A tyrosine next to the N-terminus of the bacterial large ribosomal subunit protein bL21 stands out at the site examined here, an aromatic ring among strands rich in valine and leucine. The binder was a 123-residue nanobody, numbered sequentially along its chain. All structures and binding outcomes described here were computed, and none was measured.

Target sequence: MYAVVVTGGKQYRVSEGDVVYVEKLNAEVESTIELDNVLVVSKDNGELVVGKPVVEGAKVSAKVLAQGKEKKVIVFKYKRKKDYRKKQGHRQAYTKIQIEKINA

Starting nanobody: QVQLQESGGGLVQAGGSLRLSCTASGRTDSLIFMGWFRQAPGKEREFVATVYKVDGGTDYADSVKGRFTISRDNAKNTVYLQMNSLKPEDTAVYYCAALAFLGSDYLPKEMYWGQGTQVTVSS

Predicted starting complex, target first:
Amino acid sequence: MYAVVVTGGKQYRVSEGDVVYVEKLNAEVESTIELDNVLVVSKDNGELVVGKPVVEGAKVSAKVLAQGKEKKVIVFKYKRKKDYRKKQGHRQAYTKIQIEKINA
Amino acid sequence: QVQLQESGGGLVQAGGSLRLSCTASGRTDSLIFMGWFRQAPGKEREFVATVYKVDGGTDYADSVKGRFTISRDNAKNTVYLQMNSLKPEDTAVYYCAALAFLGSDYLPKEMYWGQGTQVTVSS
């Protein structure tokens, strides 16, 4: 069983137990969240449920494992130029979650 | 906003193989999946196979697992369904399907469908 969910403007194809890095969510570490923009559910019986536009009543519960940022490094083209080690990144805030249950 | 064109259907004897193809055109940059459904006479349209844009993951109905393979050529916006070990119960109209957002607002949309291609498996 898996689901396709949208959160933070991005799609994620997830199964129970998956650890996923998603766009930042405002939730406390160790809390449980529900993702309810479920677009597709594949059931264990081989049935595929496609949302219109979402799968009605479907929810994906997840545990928040961490909140963080990663540094996005701009490509540095002039390696041998003076000060070519300078880099400027845009930090991407993320929420690390573990998928606990797909309720469909 | 997405147009789908299937090809590759036909008549084949049981145990034979066919390869279906489907090309998407129009606004294909917002795809969630492309795939195949089928409808036998007097039956409901049923899921056959999908391939997802986000991770290239595939899924199959239980009735076709191990016999059918879906694949995607991203450069051509084309998906293929390789159908091996065909059985008379595989006889149906096969529809290409796509799920896509409209624009960049990430609102889900209904499925787009092709015209269908007939697959007939004789015993």

In the starting model, the binder's F33, F47, L99 and M111 covered a hydrophobic patch formed by the target's V40, L48 and V50. CDR2 met the target's Y2, R13 and S42, while CDR3 reached its V6, G9, L39 and P53. Each trial modified the parent sequence, meaning the best design up to that point.

For the binder carrying L107P, predicted association was strongly disfavored relative to the parent sequence. L107, in CDR3, had made no stable target contact, yet the variant could not be placed with confidence. Lost contacts did not explain this; proline restricts the backbone and may have suited the loop poorly in this sequence context.

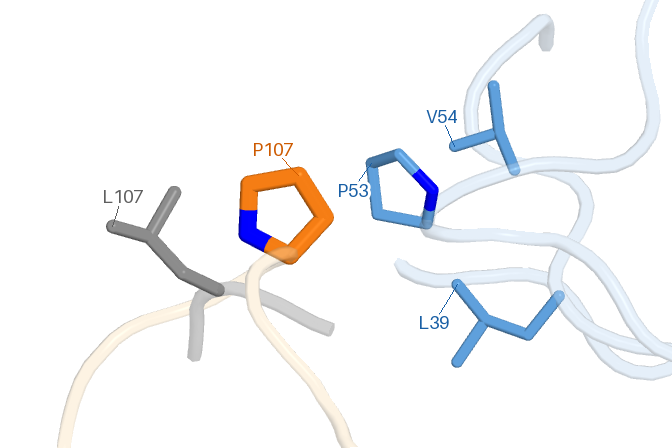
L107P near the target's L39, P53 and V54, with the old side chain gray, the new one orange and target residues blue. Dashes in these pictures mark polar contacts in a single prediction; the discussion ignores those that don't recur across predictions.

Incorporating V54Q was predicted to reduce affinity sharply. The binder's V54, in CDR2, had rested against the target's Q11, and the variant had no reliable binding mode. A longer, polar side chain may have fitted this spot less well than compact valine.

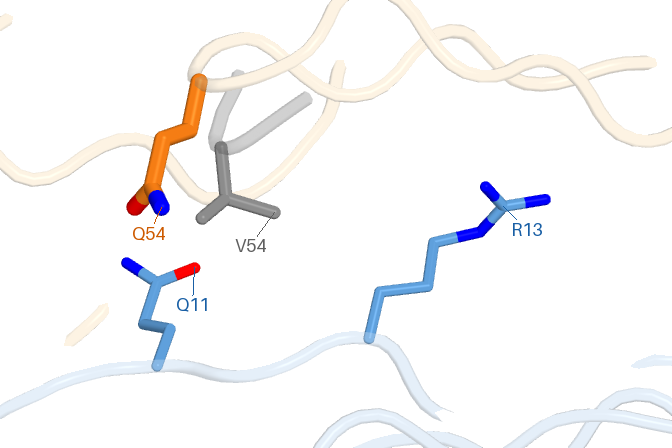
V54Q laid onto the earlier design's pose, with the target's Q11 and R13.

With F33R, the complex was expected to form far less readily. F33, in CDR1, had lain across the target's V40, L48 and V50, and no dependable pose emerged with arginine. Burying a charge on these hydrocarbon side chains was probably costly.

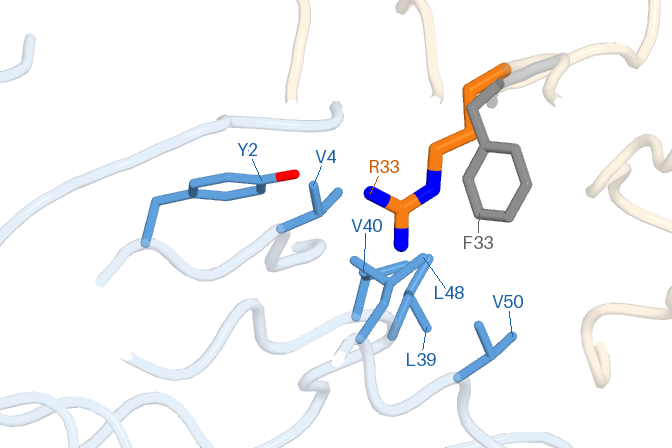
F33R laid onto the earlier design's pose, with target residues including V40, L48 and V50.

Compared with the parent sequence, P108S was computed to be much worse. The CDR3 proline had packed against the target's L39 and P53, whereas the serine variant's placement was uncertain. Serine offers less nonpolar surface and less rigidity, and the loop as it stood may have needed either.

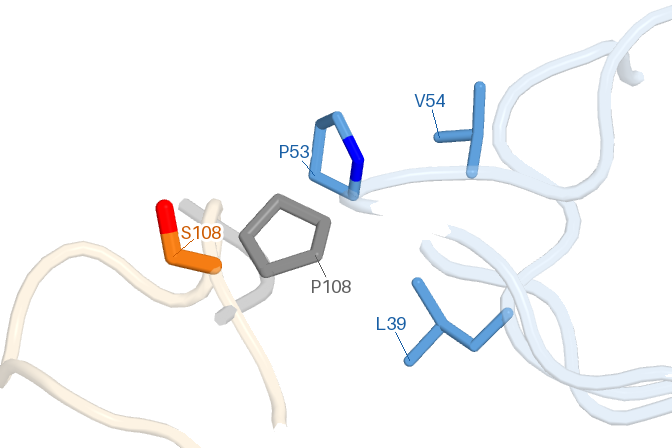
P108S beside the target's L39, P53 and V54.

Introduced into this binder, Y52H was a major setback for predicted binding. Y52, in CDR2, had hydrogen-bonded to the target's Y2 and packed against Y2, V4 and R13. Histidine gave no trustworthy pose, plausibly because its smaller, more polar ring could not span those residues.

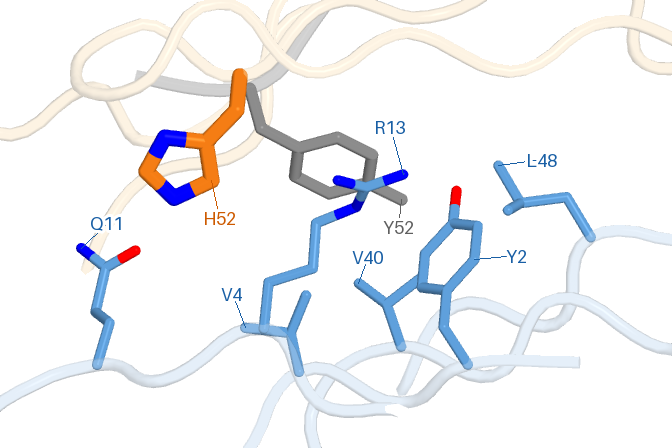
Y52H laid onto the earlier design's pose, with target residues including Y2, V4 and R13.

For the binder carrying I32S, modelled association was heavily disfavored. I32, in CDR1, had leaned on the target's Q11, and the serine variant did not dock convincingly. Although glutamine ends in a polar group, the position facing it seemed to need nonpolar bulk.

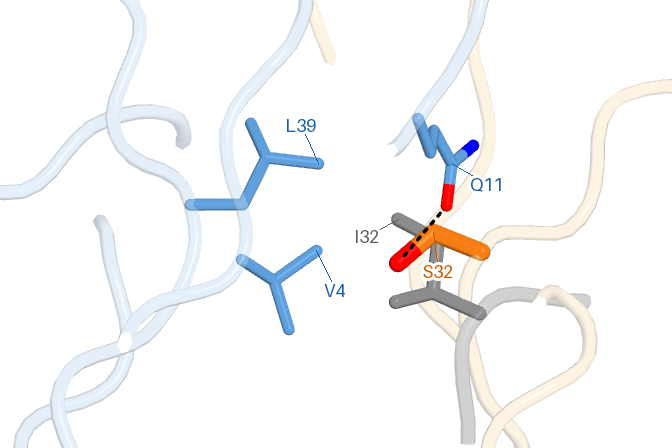
I32S with the target's V4, Q11 and L39.

Incorporating I32V was predicted to boost affinity, and the variant became the parent sequence. Valine touched the target's Q11 just as isoleucine had, so the contacts did not account for the gain. Unlike serine, it remained branched and hydrophobic, and being one carbon smaller than isoleucine may have eased the fit.

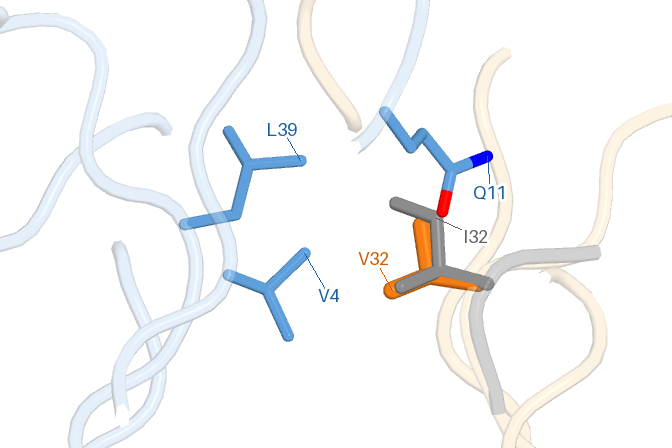
I32V with the target's V4, Q11 and L39.

With F33S+D59S+Y106V, the complex was expected to form much less readily. F33 had covered the hydrophobic patch, D59 in CDR2 had hydrogen-bonded to the target's Y2 and S42, and Y106 in CDR3 had rested on its G9. No reliable pose remained. Removing two aromatic rings and a carboxylate together left the cause unresolved.

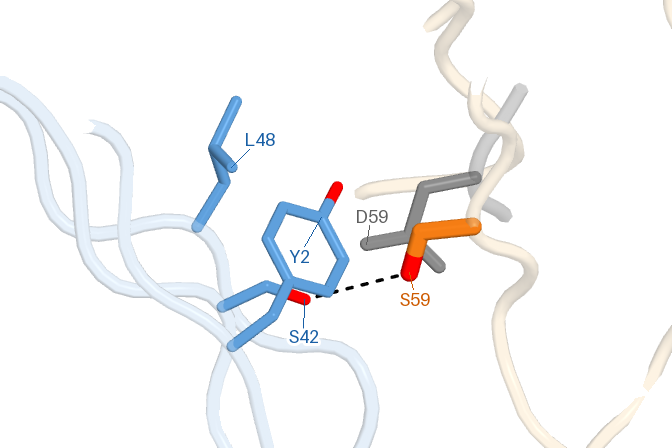
D59S, one of the trial's three substitutions, with the target's Y2, S42 and L48.

Against the parent sequence, P108G came out far worse in the prediction. Proline had contacted the target's L39, and the glycine variant could not be positioned with confidence. As with serine, giving up the ring while leaving the rest of CDR3 unchanged may have loosened the loop.

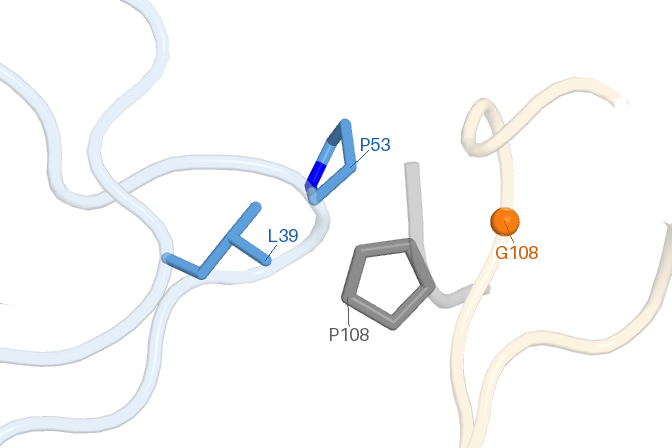
P108G beside the target's L39 and P53.

S30Y was a setback for predicted binding. Neither serine nor tyrosine at this CDR1 position held a steady contact with the target, although the binder's V32 gained one with the target's L39. The added ring found no partner, and the contacts offered no clear reason for the decline.

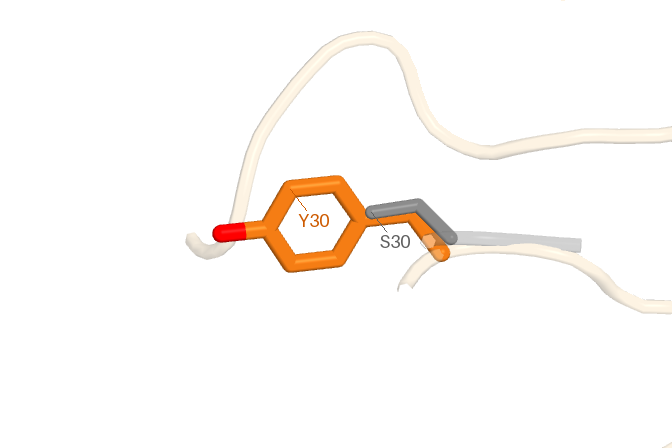
S30Y, with no target residue close enough to be drawn.

For the binder carrying K109A, predicted association was favored over the parent sequence, and the substitution was kept alongside I32V. The CDR3 lysine had made no lasting contact, while alanine grazed the target's L39 and P53. The binder's P108 shifted from L39 to P53, and its F101 lost a contact that the parent had made with the target's Q11. Removing a long, charged side chain may have let the loop settle against this nonpolar surface.

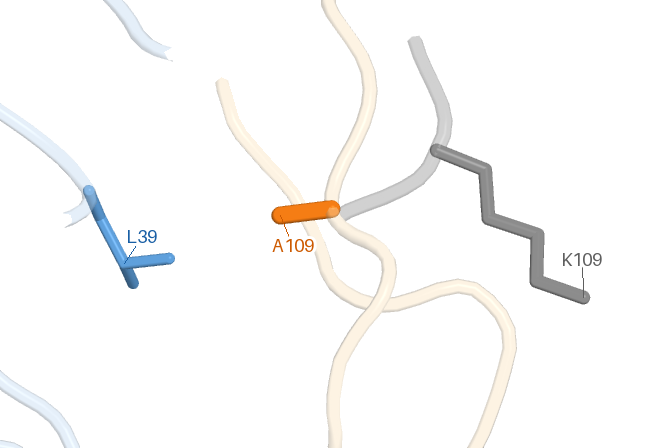
K109A beside the target's L39.

Incorporating F33Y was predicted to reduce affinity greatly. In this parent, F33 had packed against the target's V40 and V50, and adding just a hydroxyl left no credible pose. Together with the arginine result, this suggested a snug site with little tolerance for polar groups.

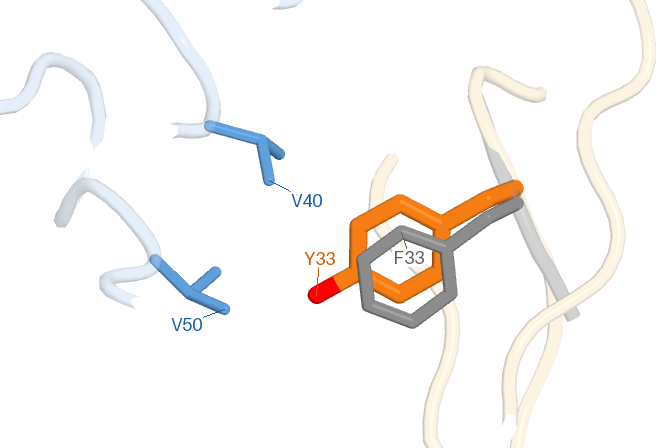
F33Y with the target's V40 and V50.

With L99R, the complex was expected to form far less readily. L99, in CDR3, had sat against the target's V50, and the arginine variant found no dependable placement. The likely reason was again a bulky, charged group on the hydrophobic patch.

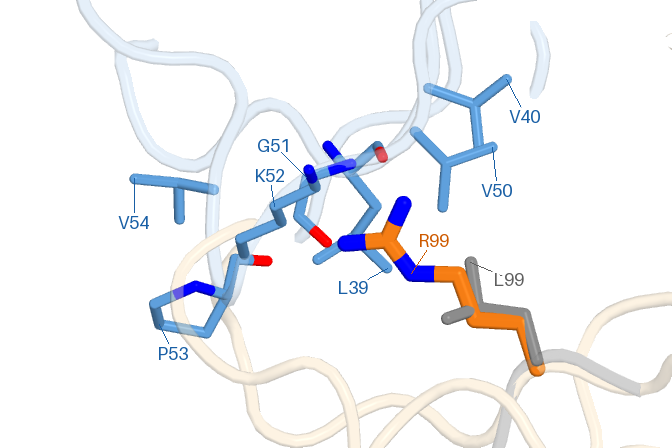
L99R laid onto the earlier design's pose, with target residues including L39, V40 and V50.

Tried on the parent sequence that now carried I32V+K109A, V54Q was computed to be much worse. Valine had touched the target's Q11, but glutamine made no persistent contact, and a hydrogen bond from the backbone of the binder's L31 to Q11 disappeared. The disturbance thus appeared to extend into CDR1.

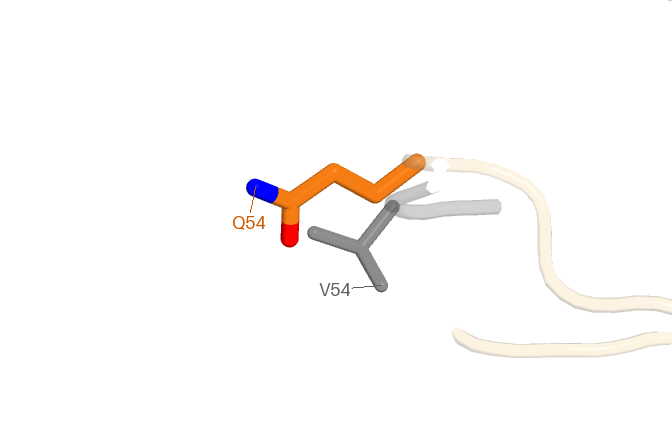
V54Q with the old binder laid onto the new pose and no target residue close enough to be drawn.

Introduced into this binder, F101H was a large setback for predicted binding. F101, in CDR3, had packed against the target's V6 and L39, and the histidine variant's pose was uncertain. A polar ring was probably a poor match for those aliphatic neighbors.

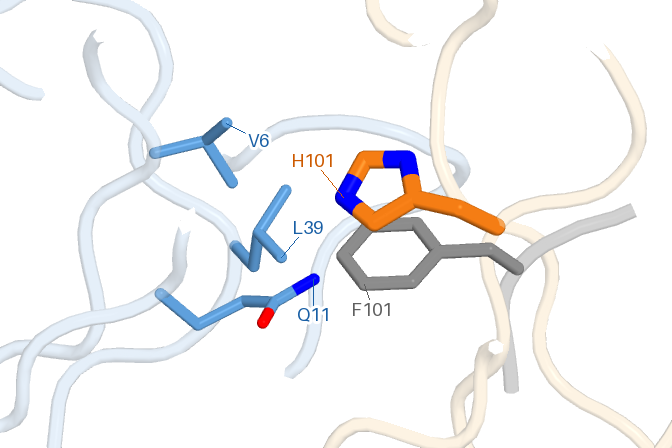
F101H with the target's V6, Q11 and L39.

For the binder carrying F101P+L107P+P108G, predicted association was favored over the parent sequence, and all three substitutions were kept. P101 gave up phenylalanine's contacts with the target's V6 and L39 and only brushed Q11. L107 had by then been touching the target's N37, L39 and V54, of which P107 retained N37. G108 exchanged proline's packing on the target's P53 for a backbone hydrogen bond to N37. Elsewhere, the binder's S30 backbone hydrogen-bonded to Q11, V32 reached V4 and A109 packed against L39, while the binder's V54 left Q11.

L107P and P108G had each fared very poorly alone in earlier parents. Adjacent proline and glycine residues often favor a turn, so they may have reshaped the loop together, but F101P and the inherited substitutions could also have contributed. No single change could be credited.

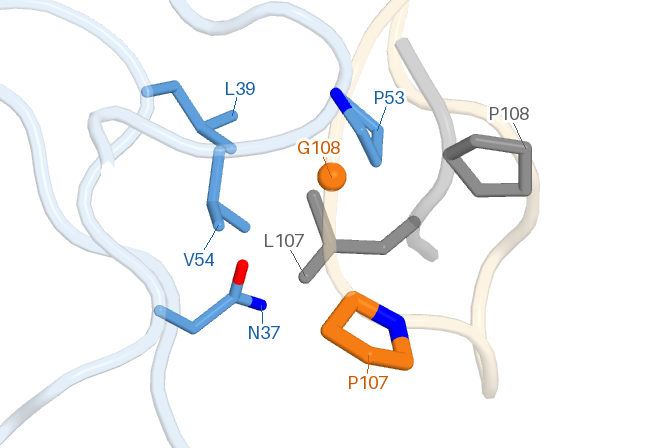
L107P and P108G with the target's N37, L39, P53 and V54.

This design, I32V+F101P+L107P+P108G+K109A, was the best overall. Its modelled interface was confident, and it was predicted to bind far better than the starting nanobody.

Final sequence: QVQLQESGGGLVQAGGSLRLSCTASGRTDSLVFMGWFRQAPGKEREFVATVYKVDGGTDYADSVKGRFTISRDNAKNTVYLQMNSLKPEDTAVYYCAALAPLGSDYPGAEMYWGQGTQVTVSS

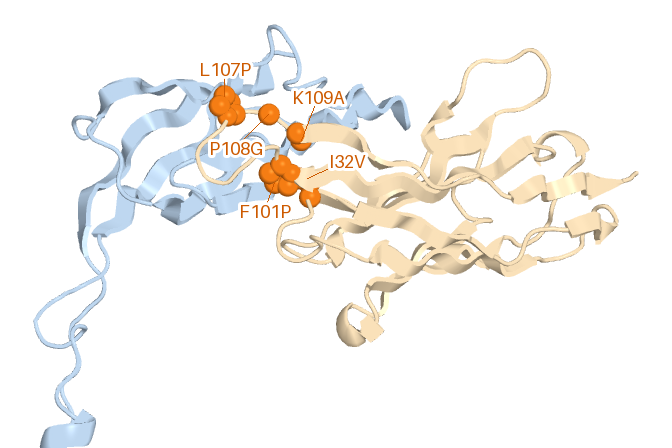
The whole final complex, with the target pale blue, the binder pale orange and side chains that differ from the start as orange spheres.

The predictions favored a hydrophobic cover for the target's V40, L48 and V50, supplied by the binder's F33, F47, L99 and M111. Beside it, they favored a small, branched nonpolar residue at binder position 32 and tyrosine at 52, both against the target's V4. The binder's D55 formed a salt bridge with R13 and D59 hydrogen-bonded to S42, though neither was tested alone; contact with the target's Y2 did not persist. Along the target's N37, L39 and P53, the preferred CDR3 carried proline, glycine and alanine at 107 to 109, together with proline at 101, and made backbone hydrogen bonds to N37 and P53. The changes to avoid, by these predictions, were polar or charged groups at binder positions 33 and 99, serine at 32, histidine at 52 or 101, glutamine at 54, tyrosine at 30, and the isolated substitutions tried at 107 and 108.